# Side-chain swaps in a nanobody against arsenate reductase

The target is arsenate reductase from Bacteroidota.

Target sequence: MIFANTDKEITLIYNSDDHIGQQIMAYAQTENIPIHDIDLKHRTLTPTQWAELASRIQVHVRELVNTESPNFSHKFGQVDQFSDEDWLKLLAHNPNILKAPIVMKGDKVSMMSNPQEMLYFVK

Starting nanobody, numbered sequentially along the chain: QLQLVESGGGLVQPGGSLRLSCEASGSIFSIYDMAWYRQAPGKQRELVAWIFTSGGKLYADSVKGRFTISRDNAKNTVYLQMNSLRPEDTAIYYCAAERSTDYEISTHWGKGTPVTVSS

Predicted complex (target, then binder):
């Protein structure tokens, strides 16, 4: 309910300086696919909204975070002690740690690390 | 309402140590996640260390093994112990109090304390 569930357009949650999200935007524009973008550089999602995204993707909230980035590669040795709430708070304040753009259409939701997956996601 | 005052910055030689303190007033300290950020001239502010109300801690890769964040709720204070300092650690260090609820996503910033690592 926090995110609208519509088959009429794609919702894209991304950081606008992320190349994968930019490629998804470009694909949607080229194919005339209606898209509603949520650019995390300009919009804050709450811990509850991040929890809903994790639930819809069917992953633990910690799986939303890029654990292999240069900024976080060594932190994972200690993150098994983080509660789910700690992860959600971290994402709420530091959305640039998001592992990959999140794409939604109707009931379909995916963390999309390969923009070519759009060919199958929209079908 | 919440006020944050950093102290302990200064000039230090490479390999030296500093301990930063940030004292909070004007609100309930124990409900805030606390963090240290830094900003070097011409660069964007970056996260250095974070300590949650749960006691969980997180460090940027660039400071791992050299910096330690801690908090003392009885003294309304968060600390950053900085060891083995390098010239690239030169920055203004900012204390931050973070609150994340369904009603409020906010960061309260201190004024910053400068740290210079130079010969």
């Amino acid at each position: 309910m926090i995110f609208a569930n519509t088959d009429k357009e794609i919702t894209l949650i991304y950081n606008s300086d992320d190349h994968i999200g930019q490629q998804i935007m470009a694909y949607a524009q080229t194919e005339n696919i209606p898209i509603h973008d949520i650019d995390l550089k300009h919009r804050t999602l709450t811990p509850t909204q991040w929890a809903e995204l994790a639930s819809r993707i069917q992953v633990h909230v910690r799986e939303l975070v890029n654990t292999e980035s240069p900024n976080f590669s060594h932190k994972f040795g200690q993150v098994d002690q983080f509660s789910d709430e700690d992860w959600l708070k971290l994402l709420a304040h530091n959305p640039n740690i998001l592992k990959a753009p999140i794409v939604m259409k109707g009931d379909k939701v995916s963390m999309m690390s390969n923009p070519q997956e759009m060919l199958y996601f929209v079908k | 309402q919440l006020q944050l005052v950093e102290s302990g910055g200064g000039l230090v030689q490479p390999g030296g140590s500093l301990r930063l303190s940030c004292e909070a007033s004007g609100s309930i300290f124990s409900i805030y996640d606390m963090a240290w950020y830094r900003q070097a001239p011409g660069k964007q502010r970056e996260l250095v260390a974070w300590i949650f109300t749960s006691g969980g801690k997180l460090y940027a890769d660039s400071v791992k093994g050299r910096f330690t964040i801690s908090r003392d709720n009885a003294k309304n204070t968060v600390y950053l112990q900085m060891n083995s300092l390098r010239p690239e650690d030169t920055a203004i260090y900012y204390c931050a109090a973070e609150r994340s609820t369904d009603y409020e996503i906010s960061t309260h910033w201190g004024k910053g304390t400068p740290v210079t690592v130079s010969s």

All structures and binding effects described here are computed rather than measured.

## Design 1: D33Q/F52Q/T101I

With the starting nanobody as the template, D33Q/F52Q/T101I is predicted to weaken binding. In the template, Asp33 in CDR1 forms a salt bridge with target Lys89, Phe52 in CDR2 rests against target Phe82, Asp86 and Lys89, and Thr101 in CDR3 is peripheral. The variant cannot be placed reliably, so blaming the lost charge or ring is only an inference.

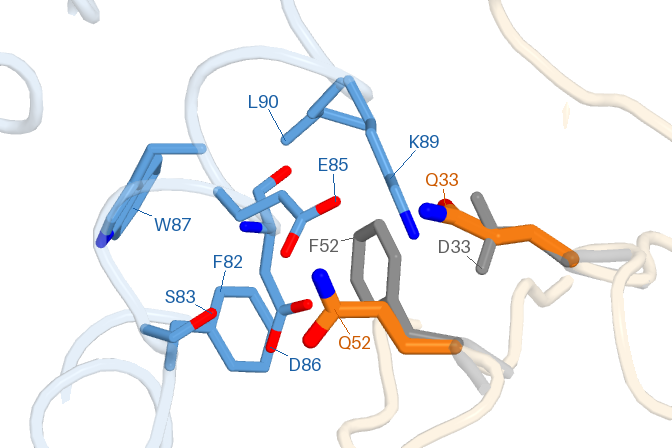
F52Q and D33Q laid onto the template's pose near target Phe82, Asp86 and Lys89, with old side chains gray, new ones orange and target residues blue. In every panel, a dashed line is a polar contact in that particular model; the description keeps to bonds found in a majority of the models.

## Design 2: I105F

I105F leaves predicted binding about the same. In CDR3, Ile105 lies against target Thr44, Thr46 and Pro47, whereas the larger phenylalanine meets Thr44, Ala92 and His93. The nanobody shifts, with gains and losses elsewhere that may cancel out, and the template stays.

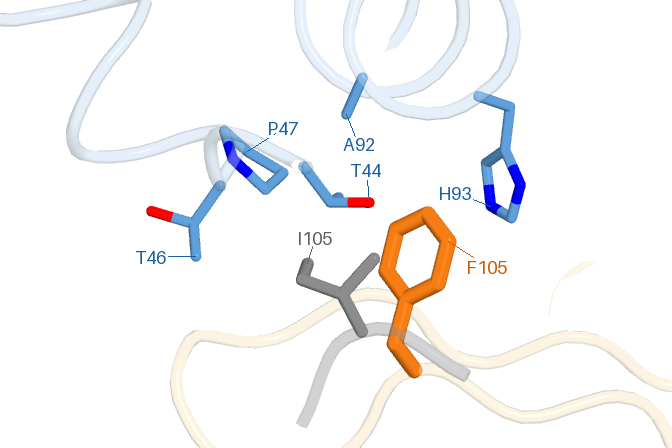
I105F beside target Thr44, Thr46, Pro47, Ala92 and His93.

## Design 3: K57V

No real change in affinity is expected from K57V, which is set aside. Lys57 in CDR2 only grazes target Gln78 and Phe82, and valine is similarly loose beside Phe76 and Phe82. So marginal a side chain probably contributes little, charged or not.

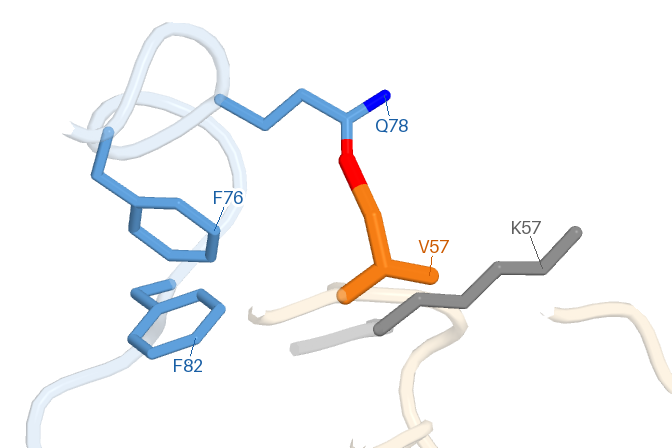
K57V near target Phe76, Gln78 and Phe82.

## Design 4: Y59F

Y59F comes out level in the prediction and is not kept. Tyr59 in CDR2 brushes target Lys75, while Phe59 makes backbone hydrogen bonds with the target loop at Gly77 and Gln78. Such bonds need no side-chain hydroxyl, and here they bring no evident advantage.

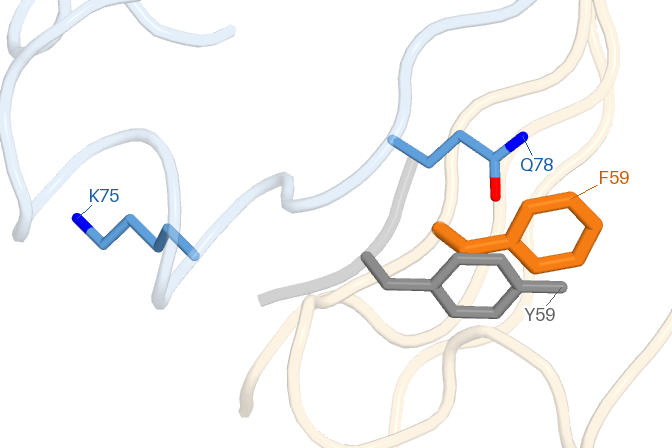
Y59F near target Lys75 and Gln78.

## Design 5: S100A

S100A is predicted to strengthen binding and becomes the template. This CDR3 position gives up a hydrogen bond to target His93, stays against Lys89 and adds Pro47. Elsewhere, binder Thr53 gains a hydrogen bond to target Lys89, while binder Thr107 loses its bond to His93. A methyl group may suit the proline ring and lysine's hydrocarbon stem better than a hydroxyl, which is costly to take out of water.

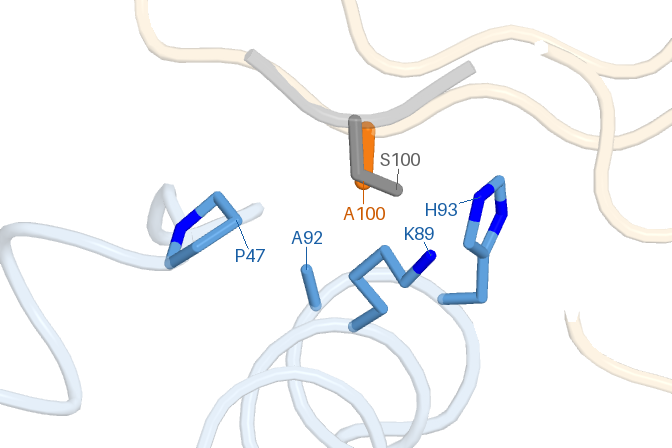
S100A among target Pro47, Lys89, Ala92 and His93.

## Design 6: I31D/D102Y/I105Y

Predicted affinity holds steady with I31D/D102Y/I105Y, so the template is unchanged. Tyr102 trades aspartate's hydrogen bond to target Thr48 for bonds to Thr46 and Glu52, and lies against Met1, Thr48 and Gln49. Tyr105 hydrogen-bonds to target His93, while binder position 31 has no lasting contact. The pose shifts and binder Thr53 and Arg99 lose hydrogen bonds, perhaps offsetting the additions.

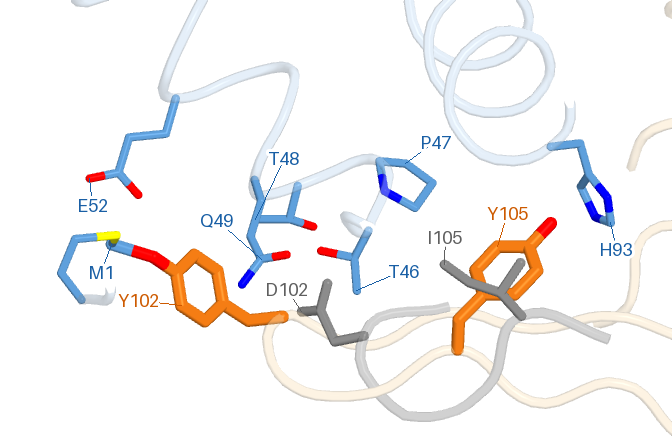
D102Y and I105Y with target Thr46, Thr48, Glu52 and His93.

## Design 7: I105M

I105M makes little difference to the prediction and is dropped. In this template Ile105 touches target Thr46 and Ala92; methionine touches Thr44 and Ala92. The more flexible chain seems to exchange one modest contact for another.

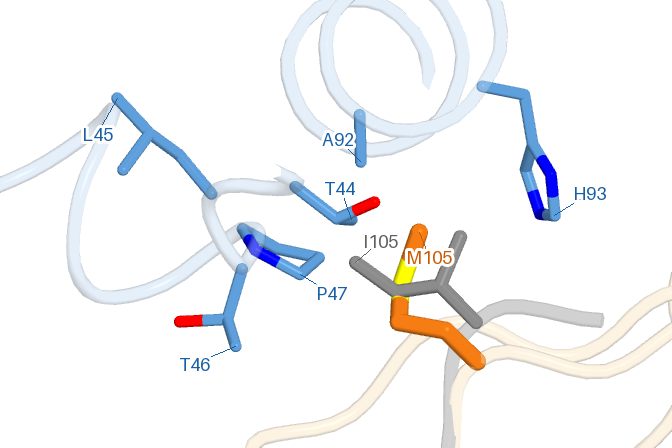
I105M beside target Thr44, Thr46 and Ala92.

## Design 8: F52Y/S54H/E98Y

F52Y/S54H/E98Y is expected to reduce affinity sharply and is discarded. The template's Phe52 nestles among target Phe82, Asp86, Lys89 and Leu90, its Ser54 hydrogen-bonds to Asp86, and its Glu98 leans on His93. All three replacements are larger, so crowding is plausible, but there is no dependable model of the complex to show it.

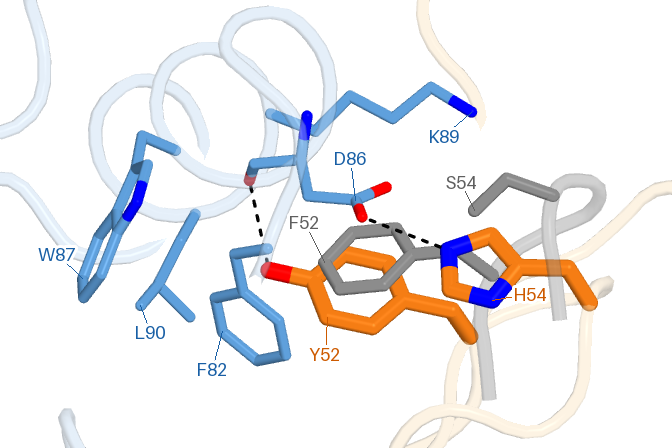
F52Y and S54H near target Phe82, Asp86, Lys89 and Leu90.

## Design 9: K57T/E98L/I105V

K57T/E98L/I105V comes out ahead in the prediction and is the new template. Leu98 keeps glutamate's contact with target His93, and Val105 meets target Thr44, Ala92 and His93 where isoleucine met Thr46 and Ala92. Binder position 57 remains marginal, and Phe52 loses contact with target Lys89. Less polar surroundings for the histidine ring may help, though no swap is tested alone.

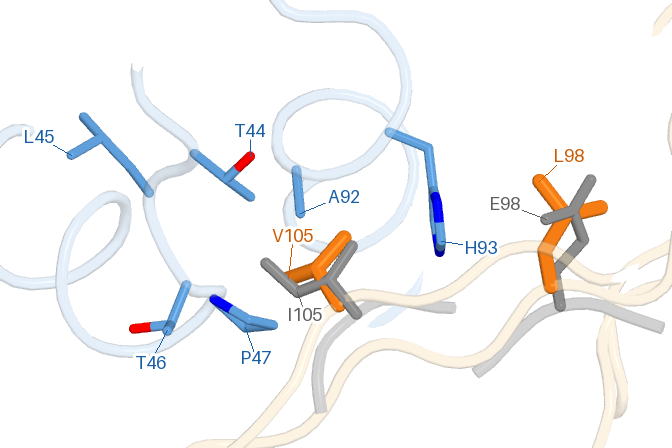
I105V and E98L with target Thr44, Ala92 and His93.

## Design 10: D33S/F52G/L98H

The prediction puts D33S/F52G/L98H far behind the template. Ser33 cannot keep the salt bridge to target Lys89, and Gly52 has no side chain to cover target Phe82 and Asp86. Binder Thr53 and Ser54 also lose their hydrogen bonds. His98 adds one to target His93, apparently too little to compensate.

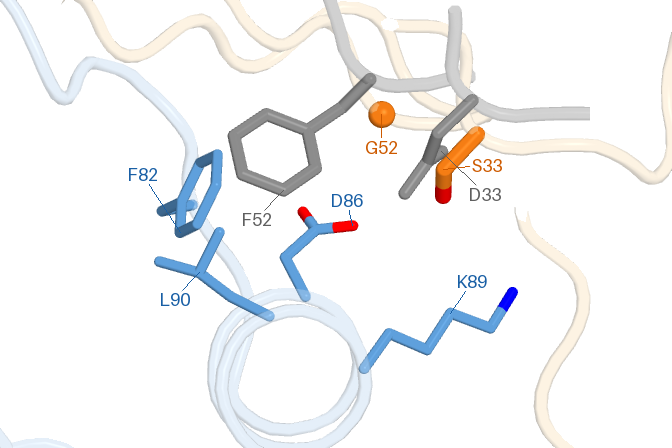
F52G and D33S facing target Phe82, Asp86, Lys89 and Leu90.

## Design 11: W50H/F52K/Y59E

W50H/F52K/Y59E is predicted to weaken binding greatly and is not adopted. Lys52 keeps phenylalanine's neighbors and adds a salt bridge to target Asp86, but binder Asp33 and Thr53 both let go of target Lys89. His50 retains tryptophan's contact with target Leu90 but not His93, and Glu59 hardly reaches the target. The new charge pair seems a poor exchange for these losses.

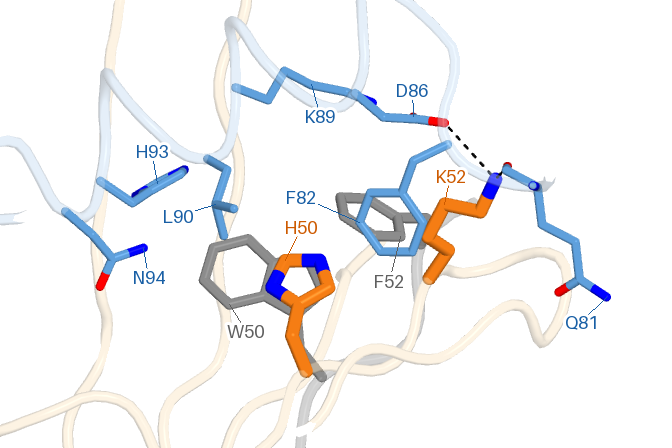
F52K and W50H with target Phe82, Asp86, Lys89, Leu90 and His93.

## Design 12: L58A/Y103T/S106T

L58A/Y103T/S106T roughly ties in the prediction, so the template stands. Leu58 in CDR2 contacts target Phe82 and Leu90, whereas alanine finds Phe76, which may make up for its smaller surface. In CDR3, Thr103 and Thr106 merely skim target Thr46 and His93, respectively.

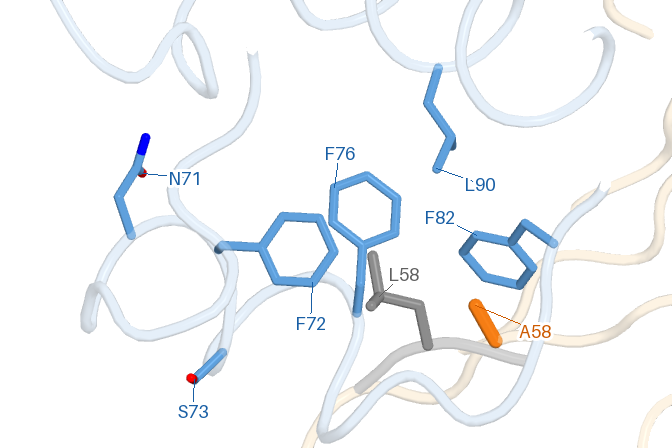
L58A among target Phe72, Phe76, Phe82 and Leu90.

## Design 13: I28T/T57K/R99N

I28T/T57K/R99N is expected to enhance affinity and takes over as the template. Binder position 28 makes no persistent contact before or after, and the restored Lys57 only brushes target Asp80 and Phe82. Asn99 keeps arginine's backbone hydrogen bond to target His93. These contacts do not explain the gain.

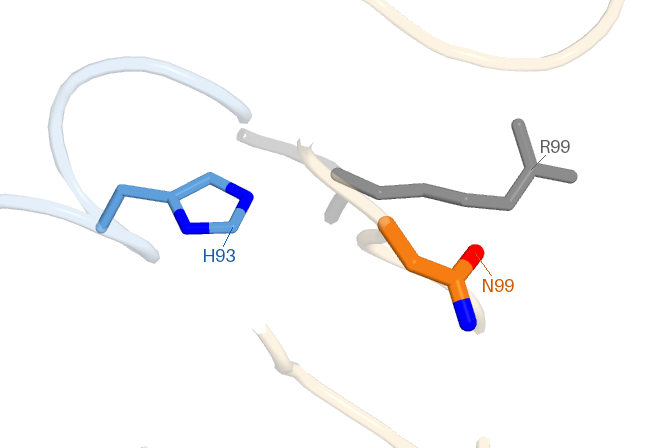
R99N beside target His93.

## Design 14: L98I/N99R/S106G

With L98I/N99R/S106G, predicted binding is much weaker, and the swaps are left behind. All three positions keep their relationship to target His93. Farther away, binder Leu47 parts from target Phe76, and binder Tyr59 loses its backbone bond to target Gly77. A β-branched isoleucine and a flexible glycine could alter how CDR3 seats the nanobody, but the local contacts reveal no cause.

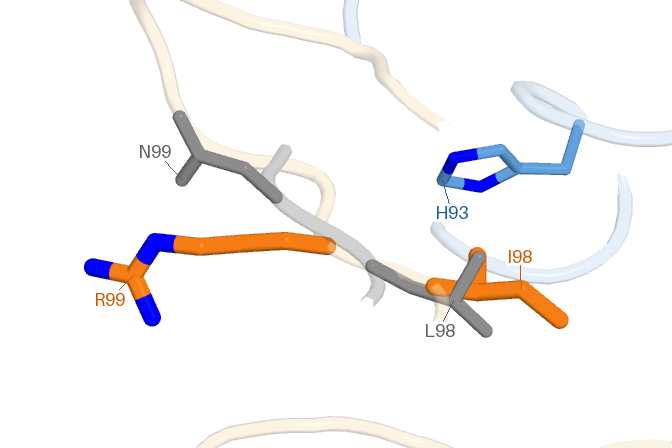
L98I and N99R around target His93.

## Design 15: L58F

L58F comes out behind in the prediction, so the template keeps leucine. Leu58 here touches target Phe76 and Phe82, and phenylalanine adds Phe72 and Leu90. However, the adjacent binder Tyr59 loses its backbone bond to target Gly77. The ring matches this hydrophobic patch chemically, but its bulk may push the neighboring backbone out of place.

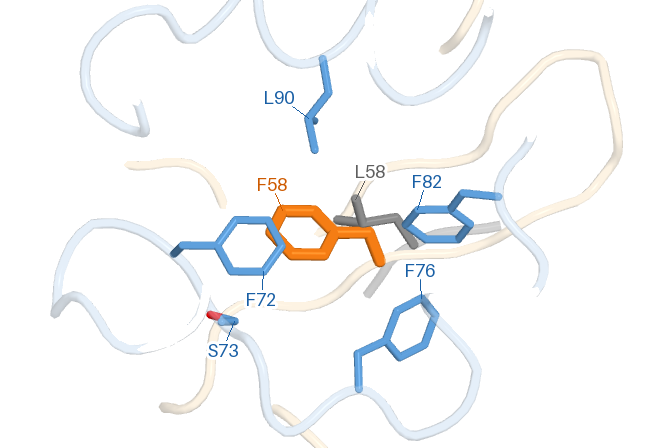
L58F among target Phe72, Phe76, Phe82 and Leu90.

## Design 16: D102N

D102N is expected to leave affinity essentially unchanged and is not carried forward. Asparagine hydrogen-bonds to target Thr48 as aspartate does, suggesting that this contact needs no charge. Binder Val105 loses touch with target Thr46 at no apparent cost.

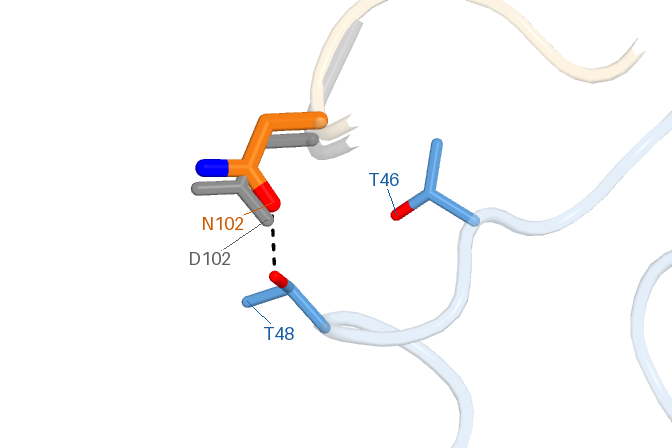
D102N beside target Thr46 and Thr48.

## The final nanobody

Design 13 is the best overall and comes out far ahead of the start in the prediction. It carries I28T/E98L/R99N/S100A/I105V, with position 57 back at lysine. Its interface is modelled with moderate confidence.

Final sequence: QLQLVESGGGLVQPGGSLRLSCEASGSTFSIYDMAWYRQAPGKQRELVAWIFTSGGKLYADSVKGRFTISRDNAKNTVYLQMNSLRPEDTAIYYCAALNATDYEVSTHWGKGTPVTVSS

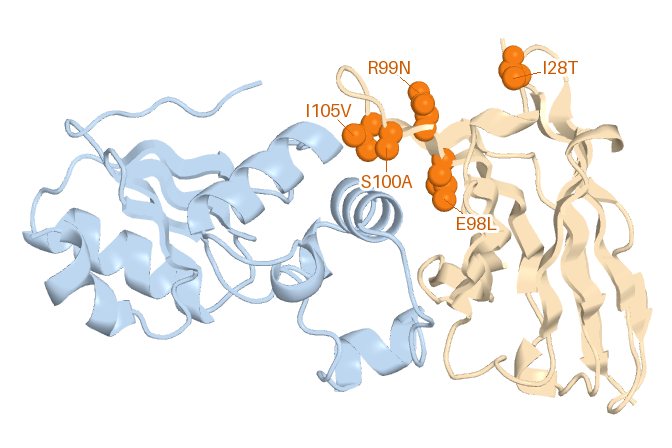
The whole final complex, with the target pale blue, the binder pale orange and side chains that differ from the start as orange spheres.

## What this target wants from a binder

The predictions favor a binder that holds the target helix bearing Asp86, Lys89, Leu90 and His93. The nanobody uses acidic Asp33 for target Lys89, small hydroxyl-bearing Thr53 and Ser54 for Lys89 and Asp86, and aromatic Trp50 and Phe52 to cover Leu90, His93 and nearby Phe82. Every design replacing Asp33, Trp50, Phe52 or Ser54 falls behind, although all of them alter Phe52 alongside other residues, leaving individual contributions uncertain.

In CDR3, the favored combination sets nonpolar Leu98, Ala100 and Val105 against target His93, Pro47 and Ala92, with only alanine's benefit isolated. Binder position 99 bonds through its backbone, and position 102 reaches target Thr48 with either aspartate or asparagine.

The predictions argue against phenylalanine at binder position 58 and against the combination L98I/N99R/S106G. Larger side chains at positions 102 and 105 bring no computed gain, so a new contact is best weighed against those it displaces.